Mutating a minibinder against a ubiquitin hydrolase

The target is ubiquitin carboxyl-terminal hydrolase 37-like isoform X1 from Eupercaria, possibly just one domain of it: MQNTRTCKSCGAQSTRQEDFSNLSLNLAPGGSVQQMLQDYLMETELDFHCECGGNKSGQQSTFATLPKVLMLHLKRFQFTPFLQLEKLSDPIDLYRELLVTSAQADGWYSLASVISHLGSGGNEGHYVSDGMHPDTQLDDPADLWLAFNDTKVTESTGAAVCKQRQRTAYVLFYQRRVREQDYQPDTRL

The starting binder has 67 residues: SKEERKEELRAEMLLQLRRYRRGLKQLQEEAEEVESLEEILQIARQADALFRAFMKSYRAYQEYLNQ

The two are predicted to dock like this:
Amino acid sequence: MQNTRTCKSCGAQSTRQEDFSNLSLNLAPGGSVQQMLQDYLMETELDFHCECGGNKSGQQSTFATLPKVLMLHLKRFQFTPFLQLEKLSDPIDLYRELLVTSAQADGWYSLASVISHLGSGGNEGHYVSDGMHPDTQLDDPADLWLAFNDTKVTESTGAAVCKQRQRTAYVLFYQRRVREQDYQPDTRL
Amino acid sequence: SKEERKEELRAEMLLQLRRYRRGLKQLQEEAEEVESLEEILQIARQADALFRAFMKSYRAYQEYLNQ
């Protein structure tokens, strides 16, 4: 990841490279994972004392290179001012595909696994995971997935996972596609 | 004592929160180098285990406070 800071008063820029970043995304209720990632990368304001005398800067992030697997953590759990843990159960659109832009290239990613928290809050709840069947390839017409609920393993489909986990998914894994000639991206907004 | 138990539960919760945050960073770094779906599923299970450990400690602390 590259992080760029720009002074709001004079426009001076400073760029720092990192080998990884914490990809914990704020929820966009009713929005897509693509939107949430774009919001994460967008410029945010921070306090910074510049040589010009300015005290505000913008900071934004970009991918320096594209990883083989992208792990996205969704910020569904937050502390109140009274140190109680709250769960945000807002729905998000779990799209099968994700476009990721880096400094060097764009890459398409396909959803490979979802970790979900079922239940209303931190005091009660149950955790499940869903993943593509390990013996399958991307775009397999069977769309075979496995659902893991403690020791119980059942069959599912990627389409069913994306429909059923919209309010509960909190960790997503996207795998980079390596054969683009067989790929037909979902271009929905 | 009750106060010692309260502080033990709070300390355990804070320890597990730090482990969860640190563990997620490590798993995100590991995810950059994986090549197979089996490896992705293993990382997913580890992330889930870290979160479950934190939530268990949080629940224990909150239940003690709400007696």

The site lies mostly on target strands, which offer a largely hydrophobic surface including Val69, Met71, Ile115, Tyr127 and Phe173, along with Phe79 and Leu85. Target loops add the charged Asp19, Lys68 and Asp150. The binder covers this site with two helices and the loop between them. All structures here are computer models, and all effects on binding are predicted from them rather than measured. Each round mutates the binder, starting from the best design so far.

1. I43V and Y58W both fall in helix 2. Ile43 rests on target Phe173, while Tyr58 lies against target Phe79, Leu85 and Gly122 and hydrogen-bonds to the Leu85 backbone. The variant is predicted to engage the target far less strongly than the starting design, which stays in place. The model cannot dock it reliably, so there are no new contacts to read. Either the smaller valine or the bulkier tryptophan could be responsible.

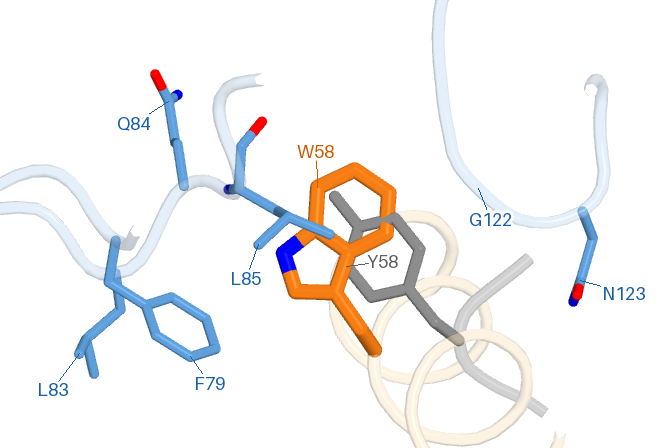
Y58W is shown near target Phe79, Leu85 and Gly122, with the old side chain gray, the new one orange and target residues blue. Here and below, any dashes link polar atoms that lie close in one sampled model; the text follows the consensus of the predictions, so the two can differ.

2. I40V trims a helix 2 residue that sits among target Val69, Ala112, Phe173 and Gln175. For I40V, predicted binding is lower, and Ile40 stays. Again no dependable pose emerges. Valine is only one carbon smaller, which suggests that this patch needs the full reach of isoleucine.

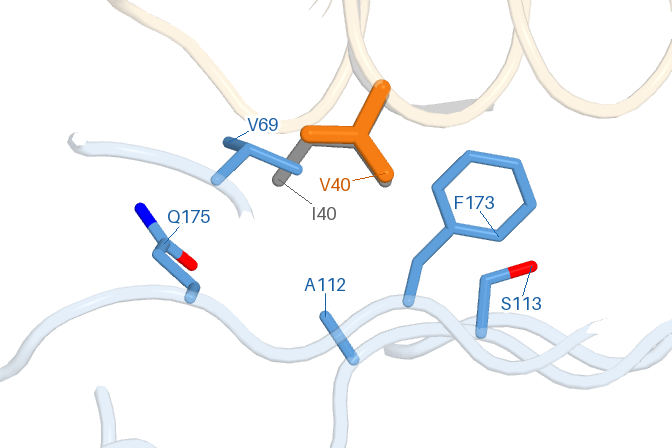
I40V is shown with target Val69, Ala112, Phe173 and Gln175.

3. E29R reverses the charge of a helix 1 residue that leans on target Phe20. So here's the deal with this variant: it is expected to bind about the same, and it is not carried forward. Arg29 only grazes Phe20. Neither charge has an ionic partner in these models, which may be why the swap matters little.

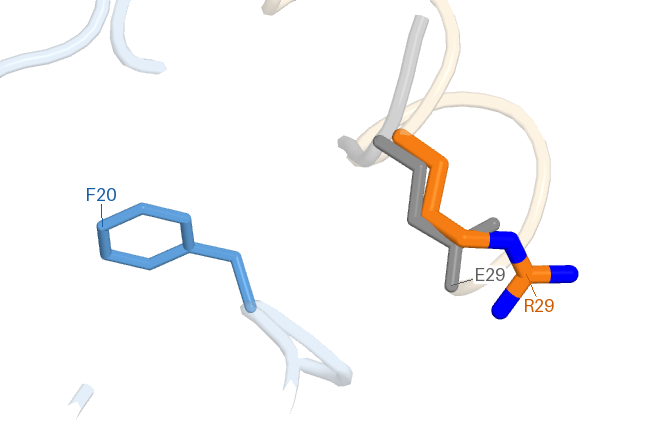
E29R is shown beside target Phe20.

4. A47R puts a long, charged side chain in helix 2, where alanine just brushes target Met71 and Ile115. The variant is predicted to engage the target far less strongly than the best design so far, and it is dropped. It has no trustworthy pose, but a likely explanation is that arginine finds too little room on a hydrophobic surface. A residue with light contacts need not have free space around it.

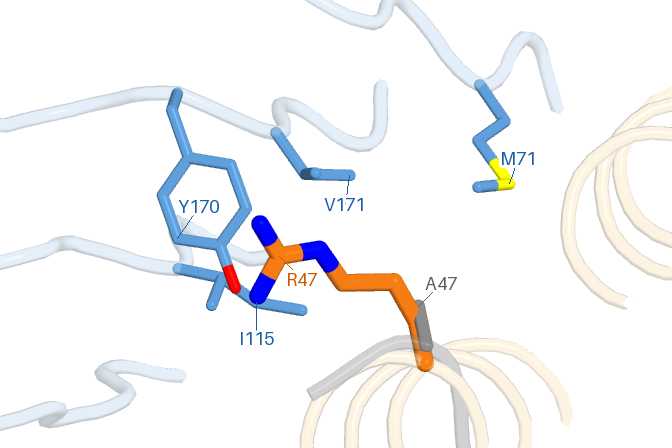
A47R, laid onto the earlier design's pose, is shown with target Met71, Ile115, Tyr170 and Val171.

5. E32A and M55F change one residue in each helix. Glu32 in helix 1 touches target Pro67, and Met55 in helix 2 touches target Leu85, Gly122 and Tyr127. For this pair, computed binding is higher, making it the best design so far. Ala32 meets target Phe20 and Pro67 and forms a backbone-to-backbone hydrogen bond with Lys68, while the backbone of binder Glu35 bonds to target Gln175. Phe55 lies against target Leu85, Asn123 and Glu124. Alanine may let the helix end settle closer, and phenylalanine offers a broad, rigid face, but their contributions cannot be separated.

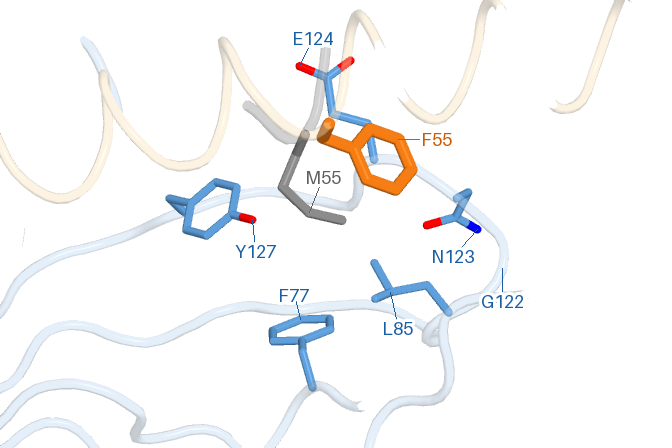
M55F is shown with target Leu85, Gly122, Asn123, Glu124 and Tyr127.

6. A32L enlarges the alanine that touches target Phe20 and Pro67 and bonds to the Lys68 backbone. The upshot is that it binds worse in the model, so Ala32 stays. Leucine still touches Phe20 and Pro67, but the Lys68 bond disappears, as does the one from binder Glu35 to target Gln175. The added bulk may hold the two backbones apart.

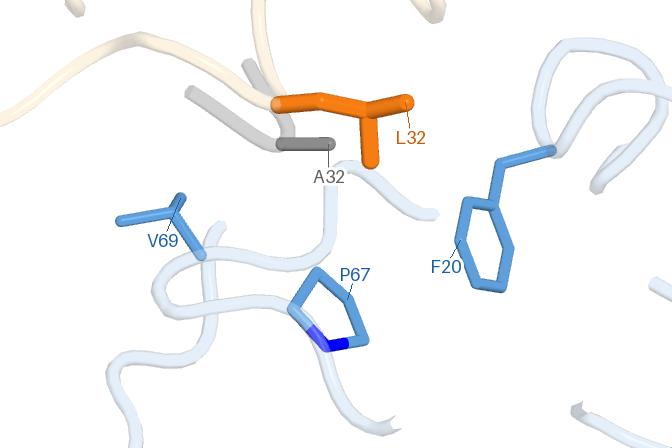
A32L is shown with target Phe20, Pro67 and Val69.

7. L41Y replaces a helix 2 leucine that now rests on target Phe148. The variant is predicted to engage the target more strongly, and becomes the best design so far. Tyr41 keeps Phe148, adds target Gly131 and Pro134, and hydrogen-bonds to the backbones of Gly131 and Met132. The spot seems to suit a longer side chain with a nonpolar body and a polar tip.

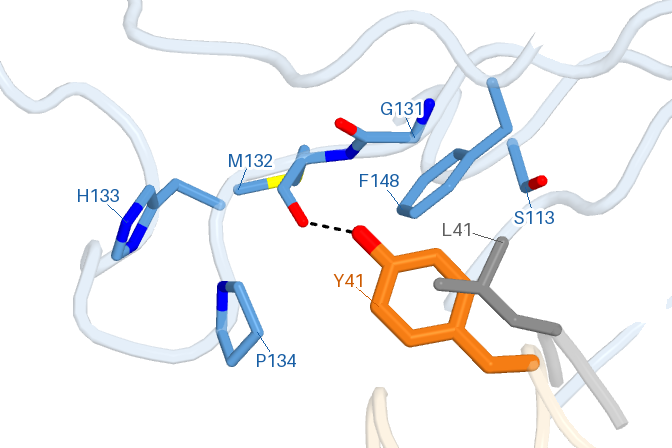
L41Y is shown with target Gly131, Met132, Pro134 and Phe148.

8. A32K comes with F55M, which restores the original methionine. In the current model, Ala32 touches target Phe20, and Phe55 sits among target Phe77, Leu85, Gly122 and Tyr127. For this pair, predicted binding is lower, and neither mutation is kept. Met55 retains Leu85 and Gly122 but loses both aromatic partners, a plausible cost. Lys32 touches target Pro67 and makes the Lys68 backbone bond, so a large residue does not always block that bond. Either mutation could account for the decline.

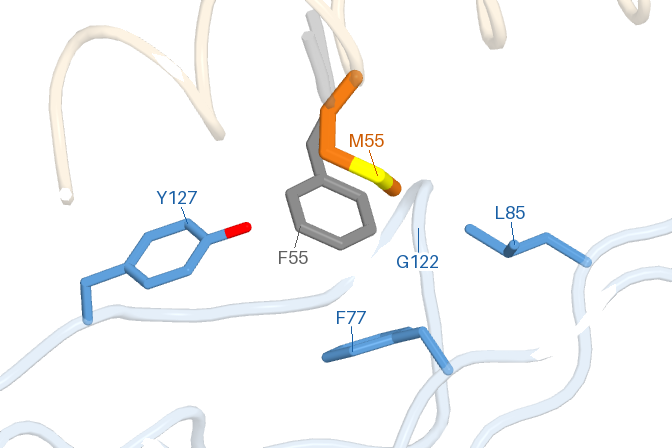
F55M is shown with target Phe77, Leu85, Gly122 and Tyr127.

9. E29R returns, together with V34T in the loop. Glu29 now sits against target Asp19, which shares its charge, and Val34 touches target Val69. Here's the deal with this variant: it is expected to bind better, and both mutations carry forward. Arg29 forms a salt bridge with Asp19 and a hydrogen bond to target Ser21, while Thr34 keeps Val69. Binder Tyr20 and Lys25 also gain hydrogen bonds to target Tyr170 and Asn22, respectively. Turning repulsion into attraction is an appealing explanation, but E29R alone makes little difference in round 3, so the changed background or Thr34 may matter too.

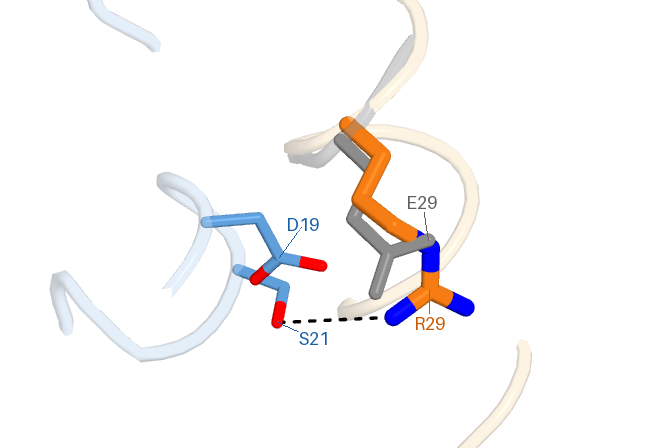
E29R is shown with target Asp19 and Ser21.

10. T34D alters the loop residue on target Val69, and F51L alters a helix 2 ring set among target Ile115, Tyr127, Tyr170 and Val171. The variant is predicted to engage the target far less strongly than the best design so far, and is set aside. Leu51 keeps only Tyr170, Asp34 scarcely reaches target Lys68 and Val69, and binder Glu35 loses its salt bridge to Lys68. An underfilled pocket and a charge beside a hydrophobic residue could both contribute.

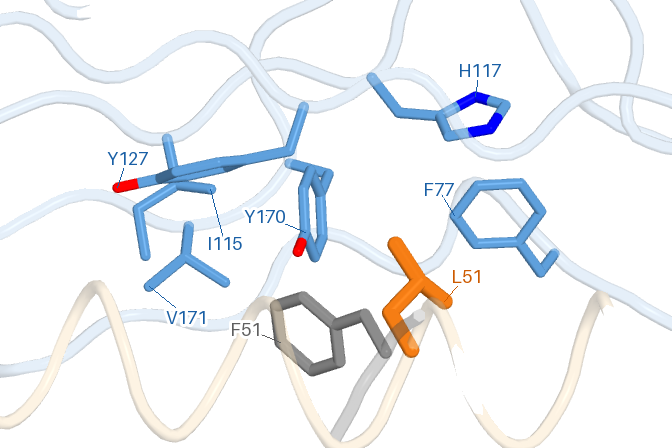
F51L is shown with target Ile115, Tyr127, Tyr170 and Val171.

11. Q28E and A31I sit one turn apart in helix 1. Both old residues touch target Met71, and Gln28 also contacts target Ser21 and hydrogen-bonds to the backbones of Leu23 and Met71. For this pair, computed binding is far lower, and both are discarded. With no reliable pose, only chemistry can suggest why. Glutamate cannot donate hydrogen bonds as glutamine does, and isoleucine may crowd Met71.

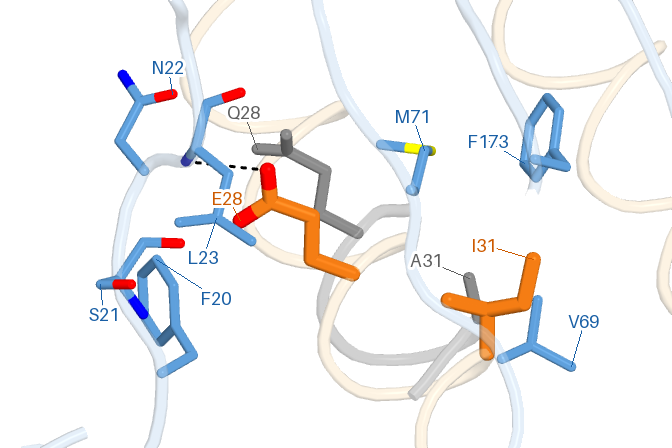
Q28E and A31I are shown with target Ser21, Leu23, Val69 and Met71.

12. A47K revisits the helix 2 alanine that skims target Met71 and Ile115. The upshot is much worse predicted binding, so Ala47 remains. Lys47 reaches target His73 and Val171 and hydrogen-bonds to Tyr170. Meanwhile, binder Tyr20 loses its bonds to both His73 and Tyr170, and binder Leu17 leaves target Phe79. Taken with round 4, this suggests that a long, charged residue here disturbs more than its own contacts repay.

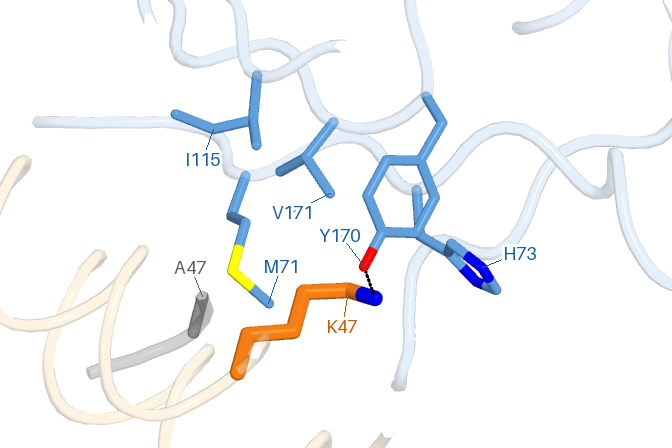
A47K is shown with target Met71, His73, Ile115, Tyr170 and Val171.

13. F54I replaces a helix 2 ring that lies against target Phe79 and Leu85. The variant is predicted to engage the target far less strongly than the best design so far, which keeps Phe54. Ile54 makes no lasting contact with the target, and the hydrogen bonds that binder Tyr20 and Lys25 gain in round 9 disappear. Being hydrophobic is apparently not enough here, and the ring's reach and flat shape probably matter.

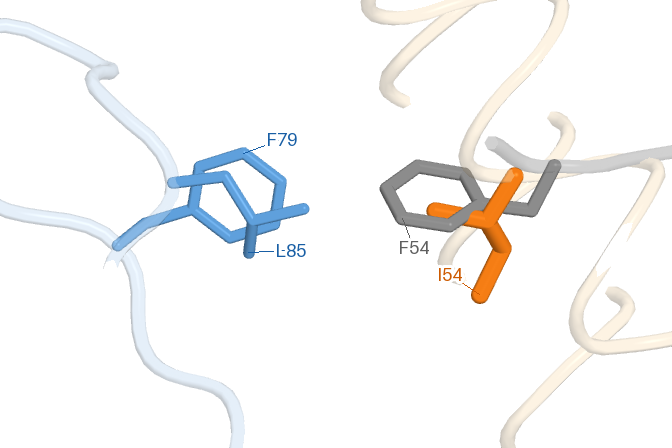
F54I is shown with target Phe79 and Leu85.

14. R29L and E35Q each neutralize a charge. Arg29 in helix 1 pairs with target Asp19 and bonds to Ser21, while Glu35 in the loop pairs with target Lys68 and bonds through its backbone to Gln175. For this pair, modelled binding is far lower, and both charges stay. Leu29 and Gln35 still touch Asp19 and Lys68, respectively, but those salt bridges and hydrogen bonds are gone. Charge pairing likely matters at one or both positions.

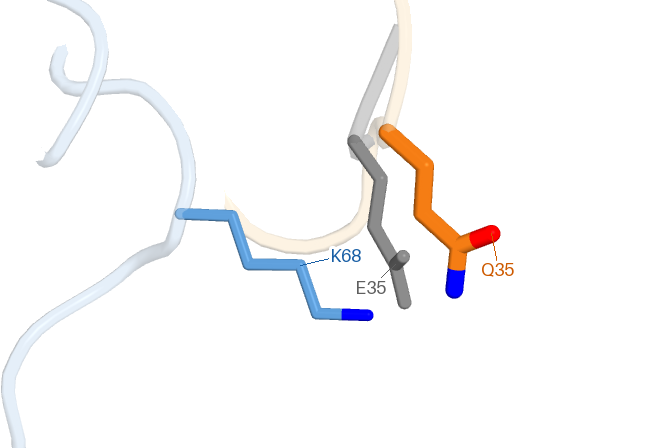
E35Q is shown beside target Lys68.

15. D48M changes a helix 2 aspartate that only brushes target Tyr127. So here's the deal with D48M: it is predicted to bind better, and it becomes the best design so far. Met48 stretches across target Ile115, Tyr127, Val128 and Ser129. A flexible, nonpolar chain can cover this surface without the cost of stripping water from a charge, which seems to outweigh the lost bond from binder Tyr20 to target His73.

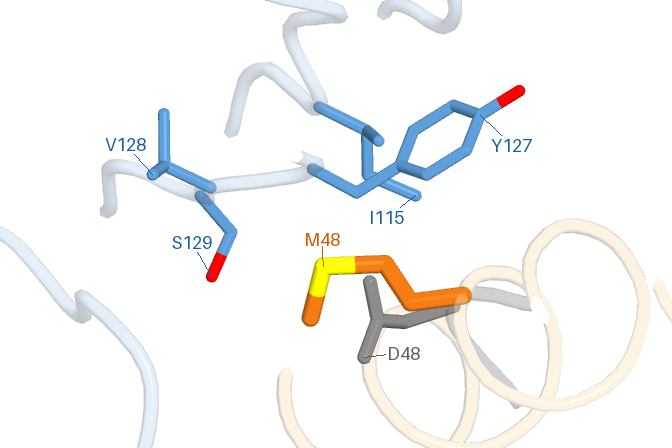
D48M is shown with target Ile115, Tyr127, Val128 and Ser129.

16. K25R and E35D both preserve charge. Lys25 in helix 1 touches target Ser21 and bonds to Asn22, and Glu35 in the loop holds target Lys68 and Gln175. The variant is expected to engage the target about as strongly as the best design so far, and is not adopted. Asp35 keeps the salt bridge and the backbone bond, while Arg25 keeps Ser21 but loses Asn22. At position 35, charge appears to count for more than length.

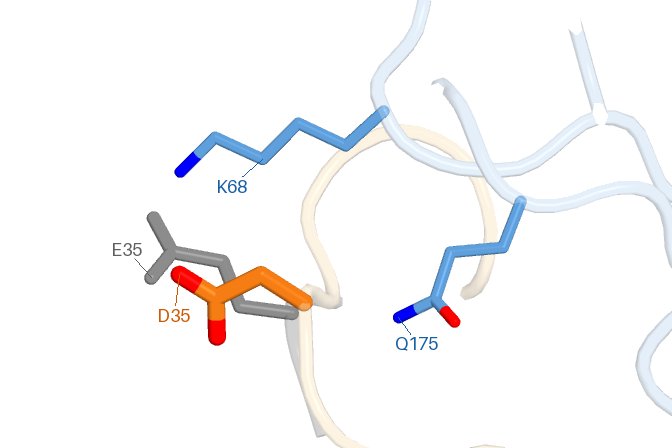
E35D is shown with target Lys68 and Gln175.

17. L17F and Y41R change one residue in each helix. Leu17 touches target Phe79, and Tyr41 lies on target Gly131 and Phe148 and bonds to the Met132 backbone. For this pair, predicted binding is about steady, and neither is kept. Phe17 still meets Phe79, Arg41 retains only Phe148, and binder Leu37 picks up target Pro134. Arginine's long stem and polar tip may stand in for tyrosine even without the hydrogen bond, or Phe17 may offset a loss. The contacts do not settle which.

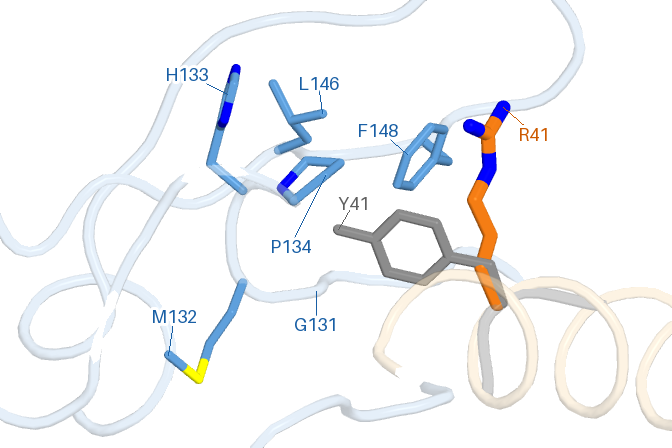
Y41R is shown with target Gly131, Met132, Pro134 and Phe148.

The best design overall comes from round 15. It carries E29R, E32A, V34T, L41Y, D48M and M55F, has a confidently modelled interface, and is predicted to bind far better than the start.

Its sequence is: SKEERKEELRAEMLLQLRRYRRGLKQLQREAAETESLEEIYQIARQAMALFRAFFKSYRAYQEYLNQ

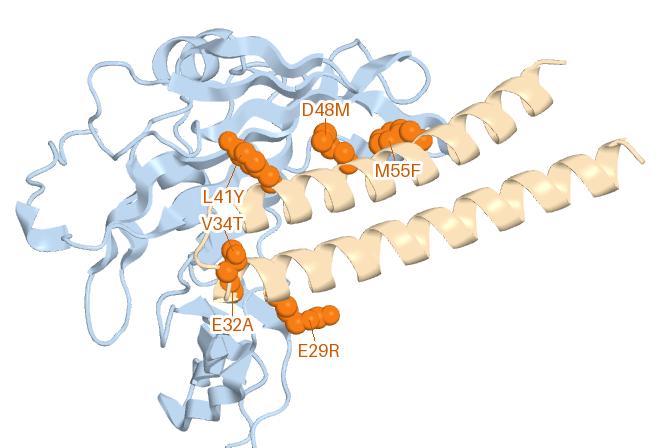
The whole final complex is shown with the target pale blue, the binder pale orange and the side chains that differ from the start as orange spheres.

The predictions favor a binder whose second helix presents a close-fitting hydrophobic face. Single mutations support isoleucine at 40 against target Val69 and Phe173, tyrosine over leucine at 41 beside target Phe148, methionine at 48 across target Ile115 and Tyr127, and phenylalanine at 54 on target Phe79 and Leu85. Binder Ile43, Phe51, Phe55 and Tyr58 also look worth keeping, although that evidence comes only from paired mutations.

Around this face, the predictions favor matched polar groups, again on paired evidence: arginine at 29 for target Asp19, glutamate or aspartate at 35 for target Lys68, and glutamine at 28 for the target backbone. They favor alanine at 32 and 47, and possibly at 31. The changes they most clearly disfavor are a long, positive side chain at 47 and trading the ring at 54 for isoleucine, and a negative charge at 34 also deserves caution.